Reading a cupin's surface through nanobody mutations

A glutamate on a strand of a bacterial cupin domain-containing protein offered a nanobody two kinds of grip: backbone hydrogen bonds and a charged side chain.

The target: MPEPHAHATRWTLDATLASLPLPATAKWPDGVFDIEVFARSGTSLELFAPRGEDRQTPHAQDEFYIVVAGEAELHVREADGSMRVLPARPGDALFVAAGVEHRFHAISGDFAAWVVFFPRESA

The starting nanobody: QVQLQESGGGLVQPGGSLRLSCAASGTSFFLSGMGWYRQAPGKERELVASITGHFGDYYAESVEGRFTISRDNVKNTLYLQMNSLKPEDTAMYYCRDFFHGSWGQGTQVTVSS

Folding the sequences together gives this model.
Amino acid sequence: MPEPHAHATRWTLDATLASLPLPATAKWPDGVFDIEVFARSGTSLELFAPRGEDRQTPHAQDEFYIVVAGEAELHVREADGSMRVLPARPGDALFVAAGVEHRFHAISGDFAAWVVFFPRESA
Amino acid sequence: QVQLQESGGGLVQPGGSLRLSCAASGTSFFLSGMGWYRQAPGKERELVASITGHFGDYYAESVEGRFTISRDNVKNTLYLQMNSLKPEDTAMYYCRDFFHGSWGQGTQVTVSS
């Protein structure tokens, strides 16, 4: 059996962006500007590089966005129904809890963020 | 270098079920965004279902409610569960790895009485 520590890999921003967009869907008529590159044990790494309108809906897992290019505003629905706006600039890390409504707005043409989804804490 | 091998096709009667598998292998392969396509004789290859990450699975309207895409990250295998099969589902079915742009060789599904 190969040893786990001998298995390493590298995903570059350029190569991952070159795979986008994925085929269009009804929800994403201009193509899906997201691709999962890694998934194990409920954790995944994806590149999200929305172009135009971000139509995402709440996710079942907690997530981090790690911004690596461009800029945007993350609009987050607070528990009281109000919207909170978080700037998203290169080098920033943003956390969104499972079930929380959020979308990026004011998306620059080169915006990209790695997204890590991971299991919410057990009750 | 990624290799994809489909299996599970065959001949079934209308209303029957099949489960397609796509085994993925390669020295640097990690499970990534993947999809199932099909190509009927004389038609272009069309996307049937895909898993692209947490931004939503896709199903073509013609198969929604009848087909289910899933994957097993331990076995590096993508699945397509096909229920309530119809003659118009007859096609060669291919899996695709979107990150590398790789295709499998295909598995034939034939639905006829």

Every structure and binding outcome here was computed, not measured. Numbering runs sequentially along each chain rather than by an antibody scheme.

That glutamate, target E36, paired its backbone with binder G33 in CDR1 and T52 in CDR2, and formed a salt bridge with framework R71. Each design below was made from the best design so far and compared with it.

The first design was G33->S + F98->Y. Binder G33 had its backbone bond to target E36, and F98 in CDR3 rested against target L22 and P23. The pair was predicted to bind better and was kept. Y98 held the same contacts, while S33 added packing against target I35 and another hydrogen bond to the E36 backbone. Firmer strand pairing may explain the gain, though neither mutation was tested alone.

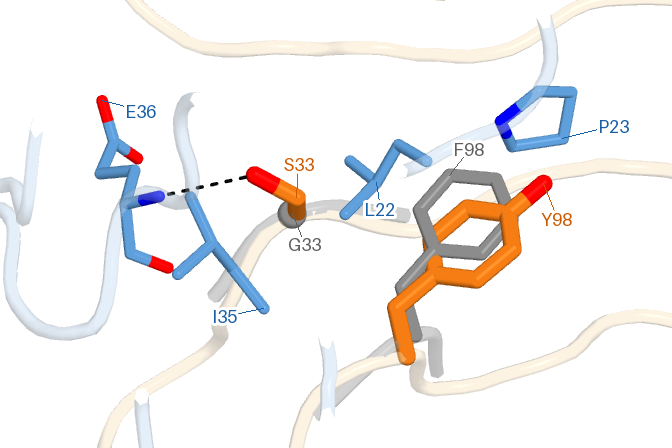
G33->S + F98->Y with target L22, P23, I35 and E36, showing old side chains in gray, new ones in orange and the target in blue. Throughout, dashed lines are the polar contacts of just the one model drawn; the discussion ignores those that don't recur across predictions.

H54->R + F55->H changed CDR2. Binder H54 hydrogen-bonded to target E46, H59 and Q61, and F55 lay among target residues including W28, F48 and F117. The calculation disfavored this design. R54 made a salt bridge to E46 and new hydrogen bonds, but lost those to H59 and Q61, while H55 reached only W28 and D34. Pairing charges apparently could not replace the original fit.

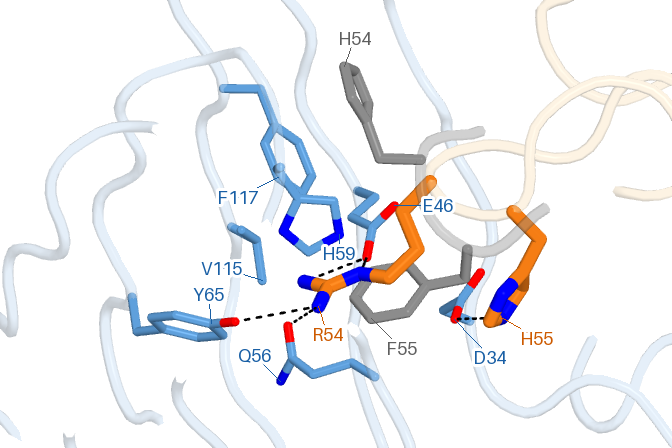
H54->R + F55->H near target D34, E46, Q56, H59 and Y65.

H54->Y + F55->R replaced the same hydrogen-bonding histidine and its aromatic neighbor. It came out behind in the prediction. R55 formed salt bridges with target D34 and E46, but Y54 merely leaned on Q61 and F117. Both rejected designs disturbed the histidine's hydrogen bonds, a plausible shared cause.

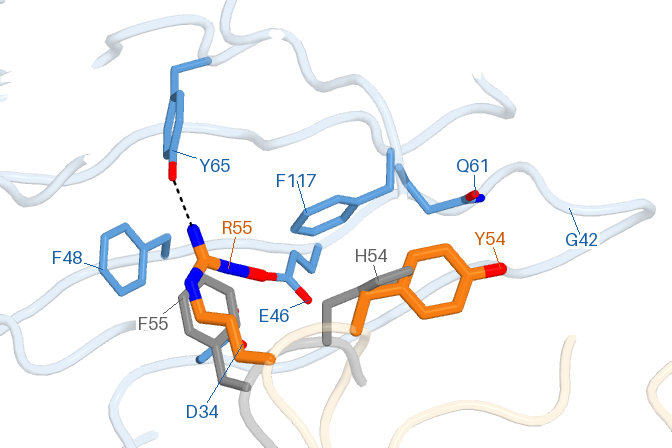
H54->Y + F55->R beside target D34, E46, F48, Q61 and F117.

F30->L + Y98->T exchanged two binder rings, one in CDR1 against target T9, W11 and F38, the other against L22 and P23. Predicted binding was far worse. The nanobody could not be placed reliably, so there were no new contacts to interpret. Shrinking two hydrophobic anchors together may have been too much.

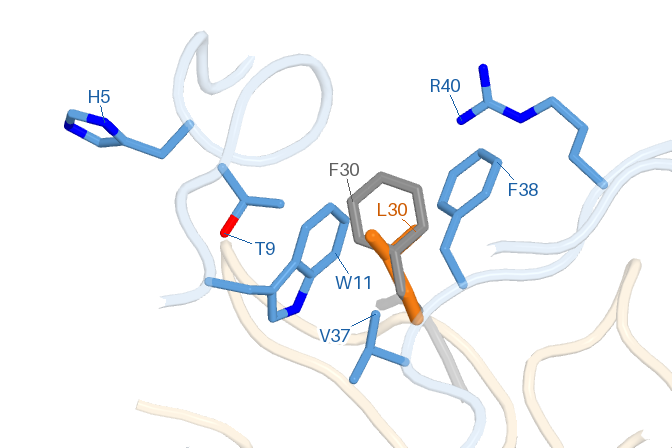
F30->L with target T9, W11 and F38.

Y98->N changed only the ring covering target L22 and P23. This design was predicted to bind worse. N98 just grazed L22 and I35, and binder S33 lost its extra bond to E36. A short polar amide is probably a poor partner for leucine and proline.

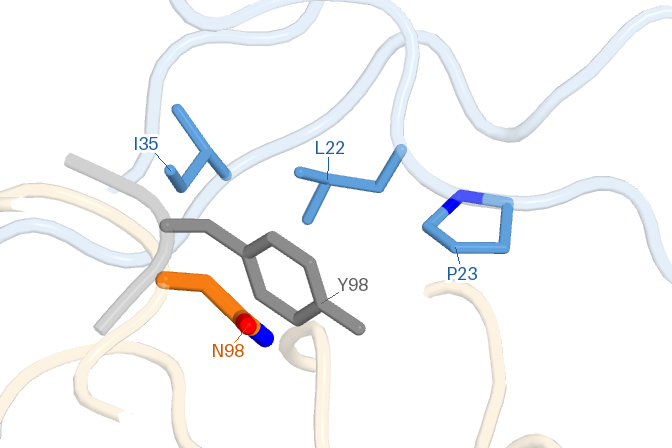
Y98->N facing target L22, P23 and I35.

Next came T52->L, at a CDR2 threonine that lay against target L22. The calculation favored it, and it was carried forward. L52 brushed target L22, T25, V32, D34 and E46, all lightly. The larger side chain may fill loose space, but the contacts do not clearly explain the gain.

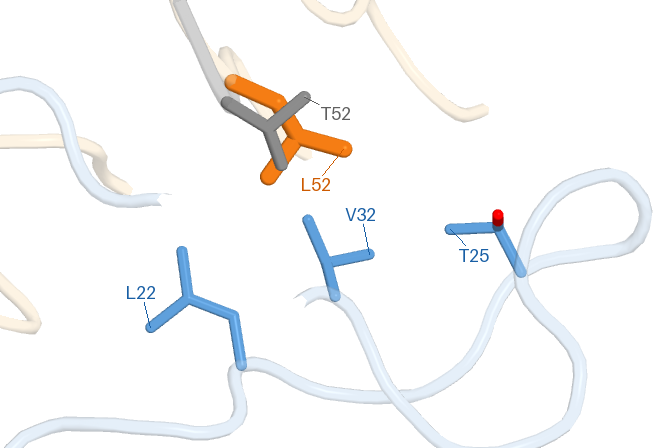
T52->L among target L22, T25 and V32.

S32->G removed a CDR1 side chain in faint contact with target I35, E36 and V37. The prediction was essentially unchanged, and serine stayed. G32 skimmed the same strand, suggesting that the side chain contributed little.

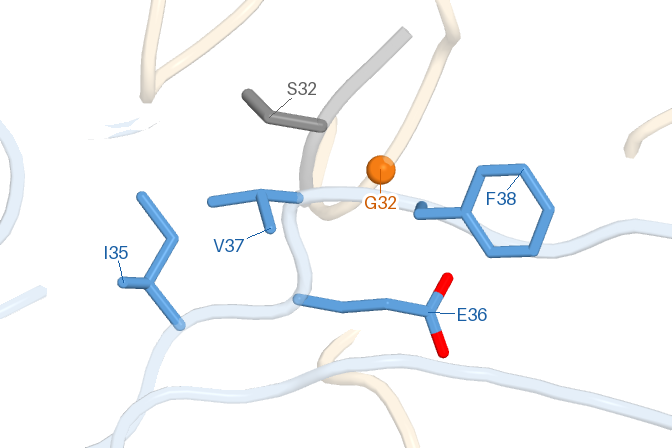
S32->G alongside target I35, E36, V37 and F38.

F55->A + G101->K altered a ring that sat against target W28, D34, F48 and Q56, and a CDR3 glycine with no lasting target contact. The design came out ahead in the prediction and became the best design so far. A55 touched only D34, and K101 just reached target A18 and S19. The ring was dispensable here despite its extensive packing, although the contacts reveal neither why the pair helped nor which mutation mattered.

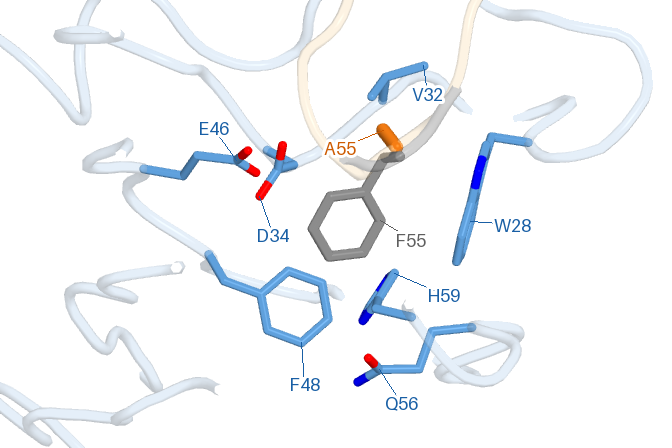
F55->A with target W28, D34, F48 and Q56.

In F30->V + S33->A, the old binder residues had covered target T9, W11 and F38 and bonded to the E36 backbone, respectively. The calculation strongly disfavored the pair. V30 found no stable contact, and A33 kept the backbone pairing without the extra hydrogen bond. Valine was probably too short for the aromatic patch, and losing the hydroxyl may have added to the cost.

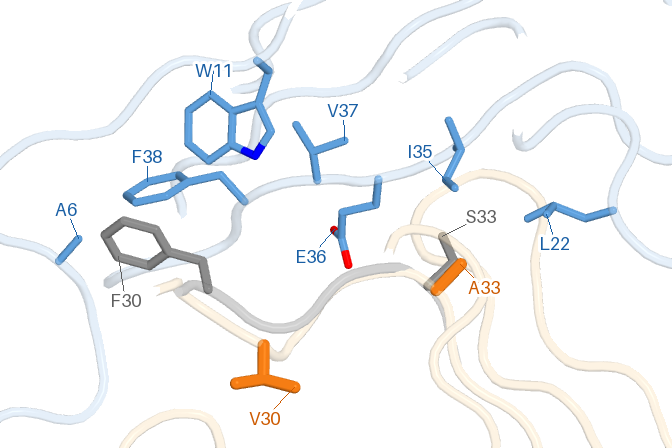
F30->V + S33->A near target W11, E36 and F38.

S28->N + Y58->R replaced a CDR1 serine that grazed target T9 and a CDR2 tyrosine resting on target T25. The design came out about level in the prediction and was not adopted. N28 brushed the target from H5 to T9, while R58 settled against W28, perhaps trading one modest contact for another.

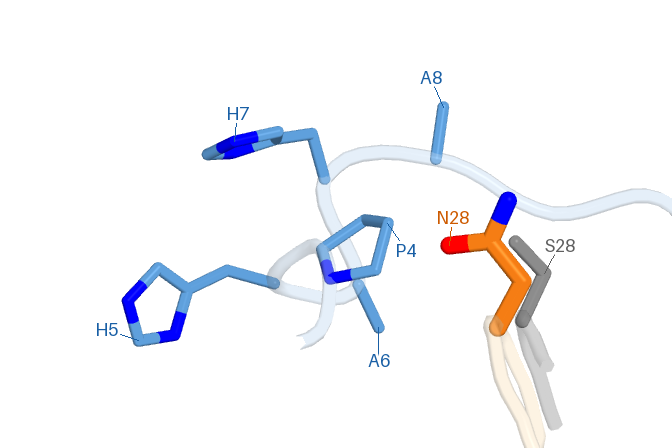
S28->N beside target P4, H5, A6, H7 and A8.

Y58->K changed that tyrosine on target T25 by itself. It was predicted to bind worse. K58 still reached T25 and hydrogen-bonded to the backbone of target A24, but binder A55 lost its contact with D34. Lysine lacks the flat group that tyrosine and arginine share, which might matter, though the contacts give no clear answer.

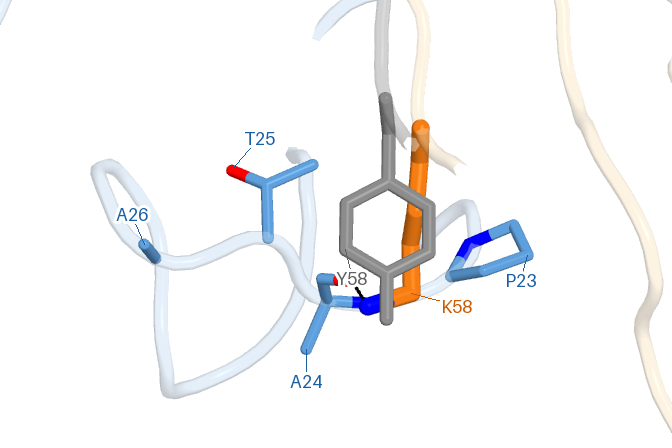
Y58->K with target P23, A24, T25 and A26.

Y98->L + F99->I made two CDR3 residues aliphatic. Binder Y98 had covered target L22 and P23, and F99 had nestled among W11, A15, T16 and V37. This design fell far behind in the prediction. L98 lost P23, and I99 gave up W11, A15 and T16, despite reaching I35 and bonding to S19. Hydrophobicity alone seemed insufficient without the breadth of the rings.

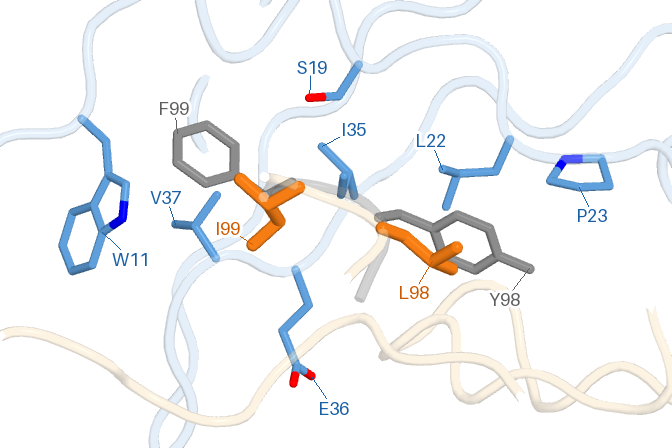
Y98->L + F99->I near target W11, S19, L22, P23, I35 and V37.

F30->L + L52->G changed the ring on target T9, W11 and F38 and the leucine loosely adjoining L22, T25, V32 and D34. It was predicted to bind much worse. L30 made no persistent contact, G52 hardly reached E36, and binder H54 lost its bonds to H59 and Q61. A missing anchor and a looser CDR2 could both have contributed.

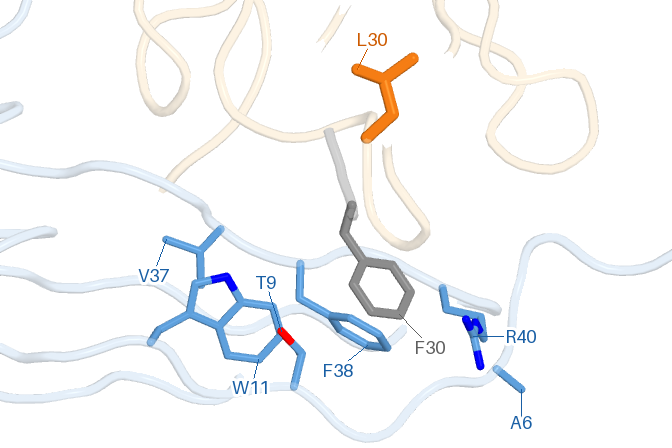
F30->L beside target T9, W11, V37 and F38.

G53->P + Y98->R involved a CDR2 glycine lightly touching target E36 and E46, and the tyrosine on L22 and P23. The calculation heavily disfavored it and yielded no dependable binding arrangement. Proline may have strained the loop beside binder H54, or arginine's charge may have suited the nonpolar patch poorly.

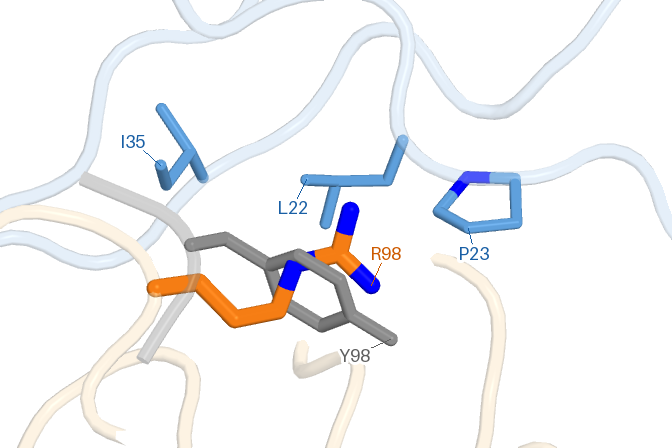
Y98->R with target L22, P23 and I35.

G26->L + F99->I changed a CDR1 glycine without a regular target partner and the ring against target W11, A15, T16 and V37. The design came out far behind in the prediction. L26 found no partner either, I99 touched only T16 and I35, and binder F30 slipped off T9. Both designs carrying I99 lost its contact with W11, which points toward the missing ring without isolating it.

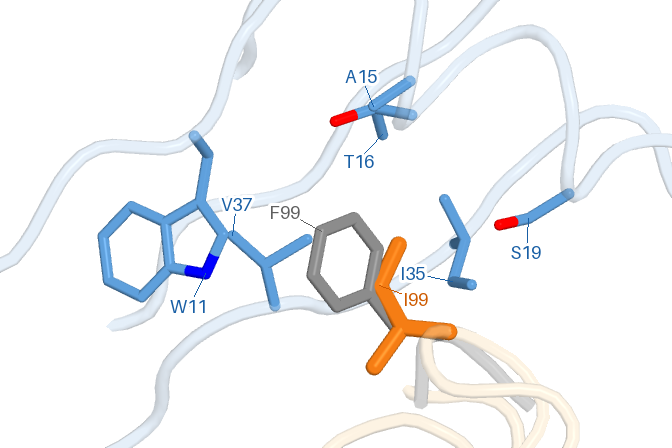
F99->I among target W11, A15, T16, I35 and V37.

S28->T + Y58->F added a methyl to the serine near target T9 and removed the hydroxyl from the tyrosine on T25. Predicted binding was worse. T28 met target A6 and F58 stayed on T25, so the contacts leave this result unexplained.

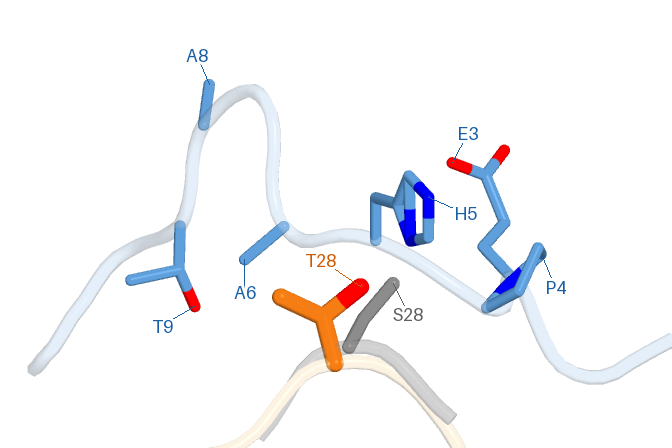
S28->T near target H5, A6, A8 and T9.

The best design overall carried G33->S + T52->L + F55->A + F98->Y + G101->K. It was predicted to bind far better than the start, with a confidently modelled interface.

Its sequence: QVQLQESGGGLVQPGGSLRLSCAASGTSFFLSSMGWYRQAPGKERELVASILGHAGDYYAESVEGRFTISRDNVKNTLYLQMNSLKPEDTAMYYCRDYFHKSWGQGTQVTVSS

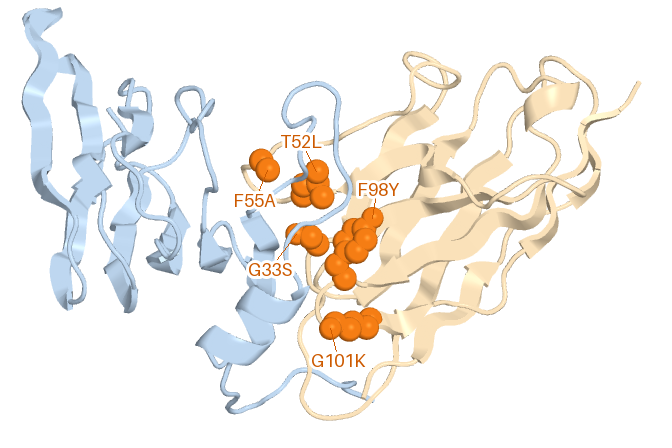
The final complex, with the target in pale blue, the binder in pale orange and side chains that differ from the start as orange spheres.

On this target, the predictions favor three aromatic anchors in the binder: F30 against target T9, W11 and F38; Y98 over L22 and P23; and F99 among W11, A15, T16 and V37. They also favor specific polar contacts, with binder S33 bonding to the backbone of target E36, and binder H54 to target E46, H59 and Q61. The salt bridge from binder R71 persisted but was never varied.

Around that core, the calculation favors leucine at binder position 52 and, as a pair, a small alanine at 55 with lysine at 101. Tyrosine remains a reasonable choice at 58, and 32 tolerates glycine. The changes to avoid, judging mostly from paired mutations, are swapping the anchor rings for smaller or charged side chains and trading the histidine's hydrogen bonds for salt bridges.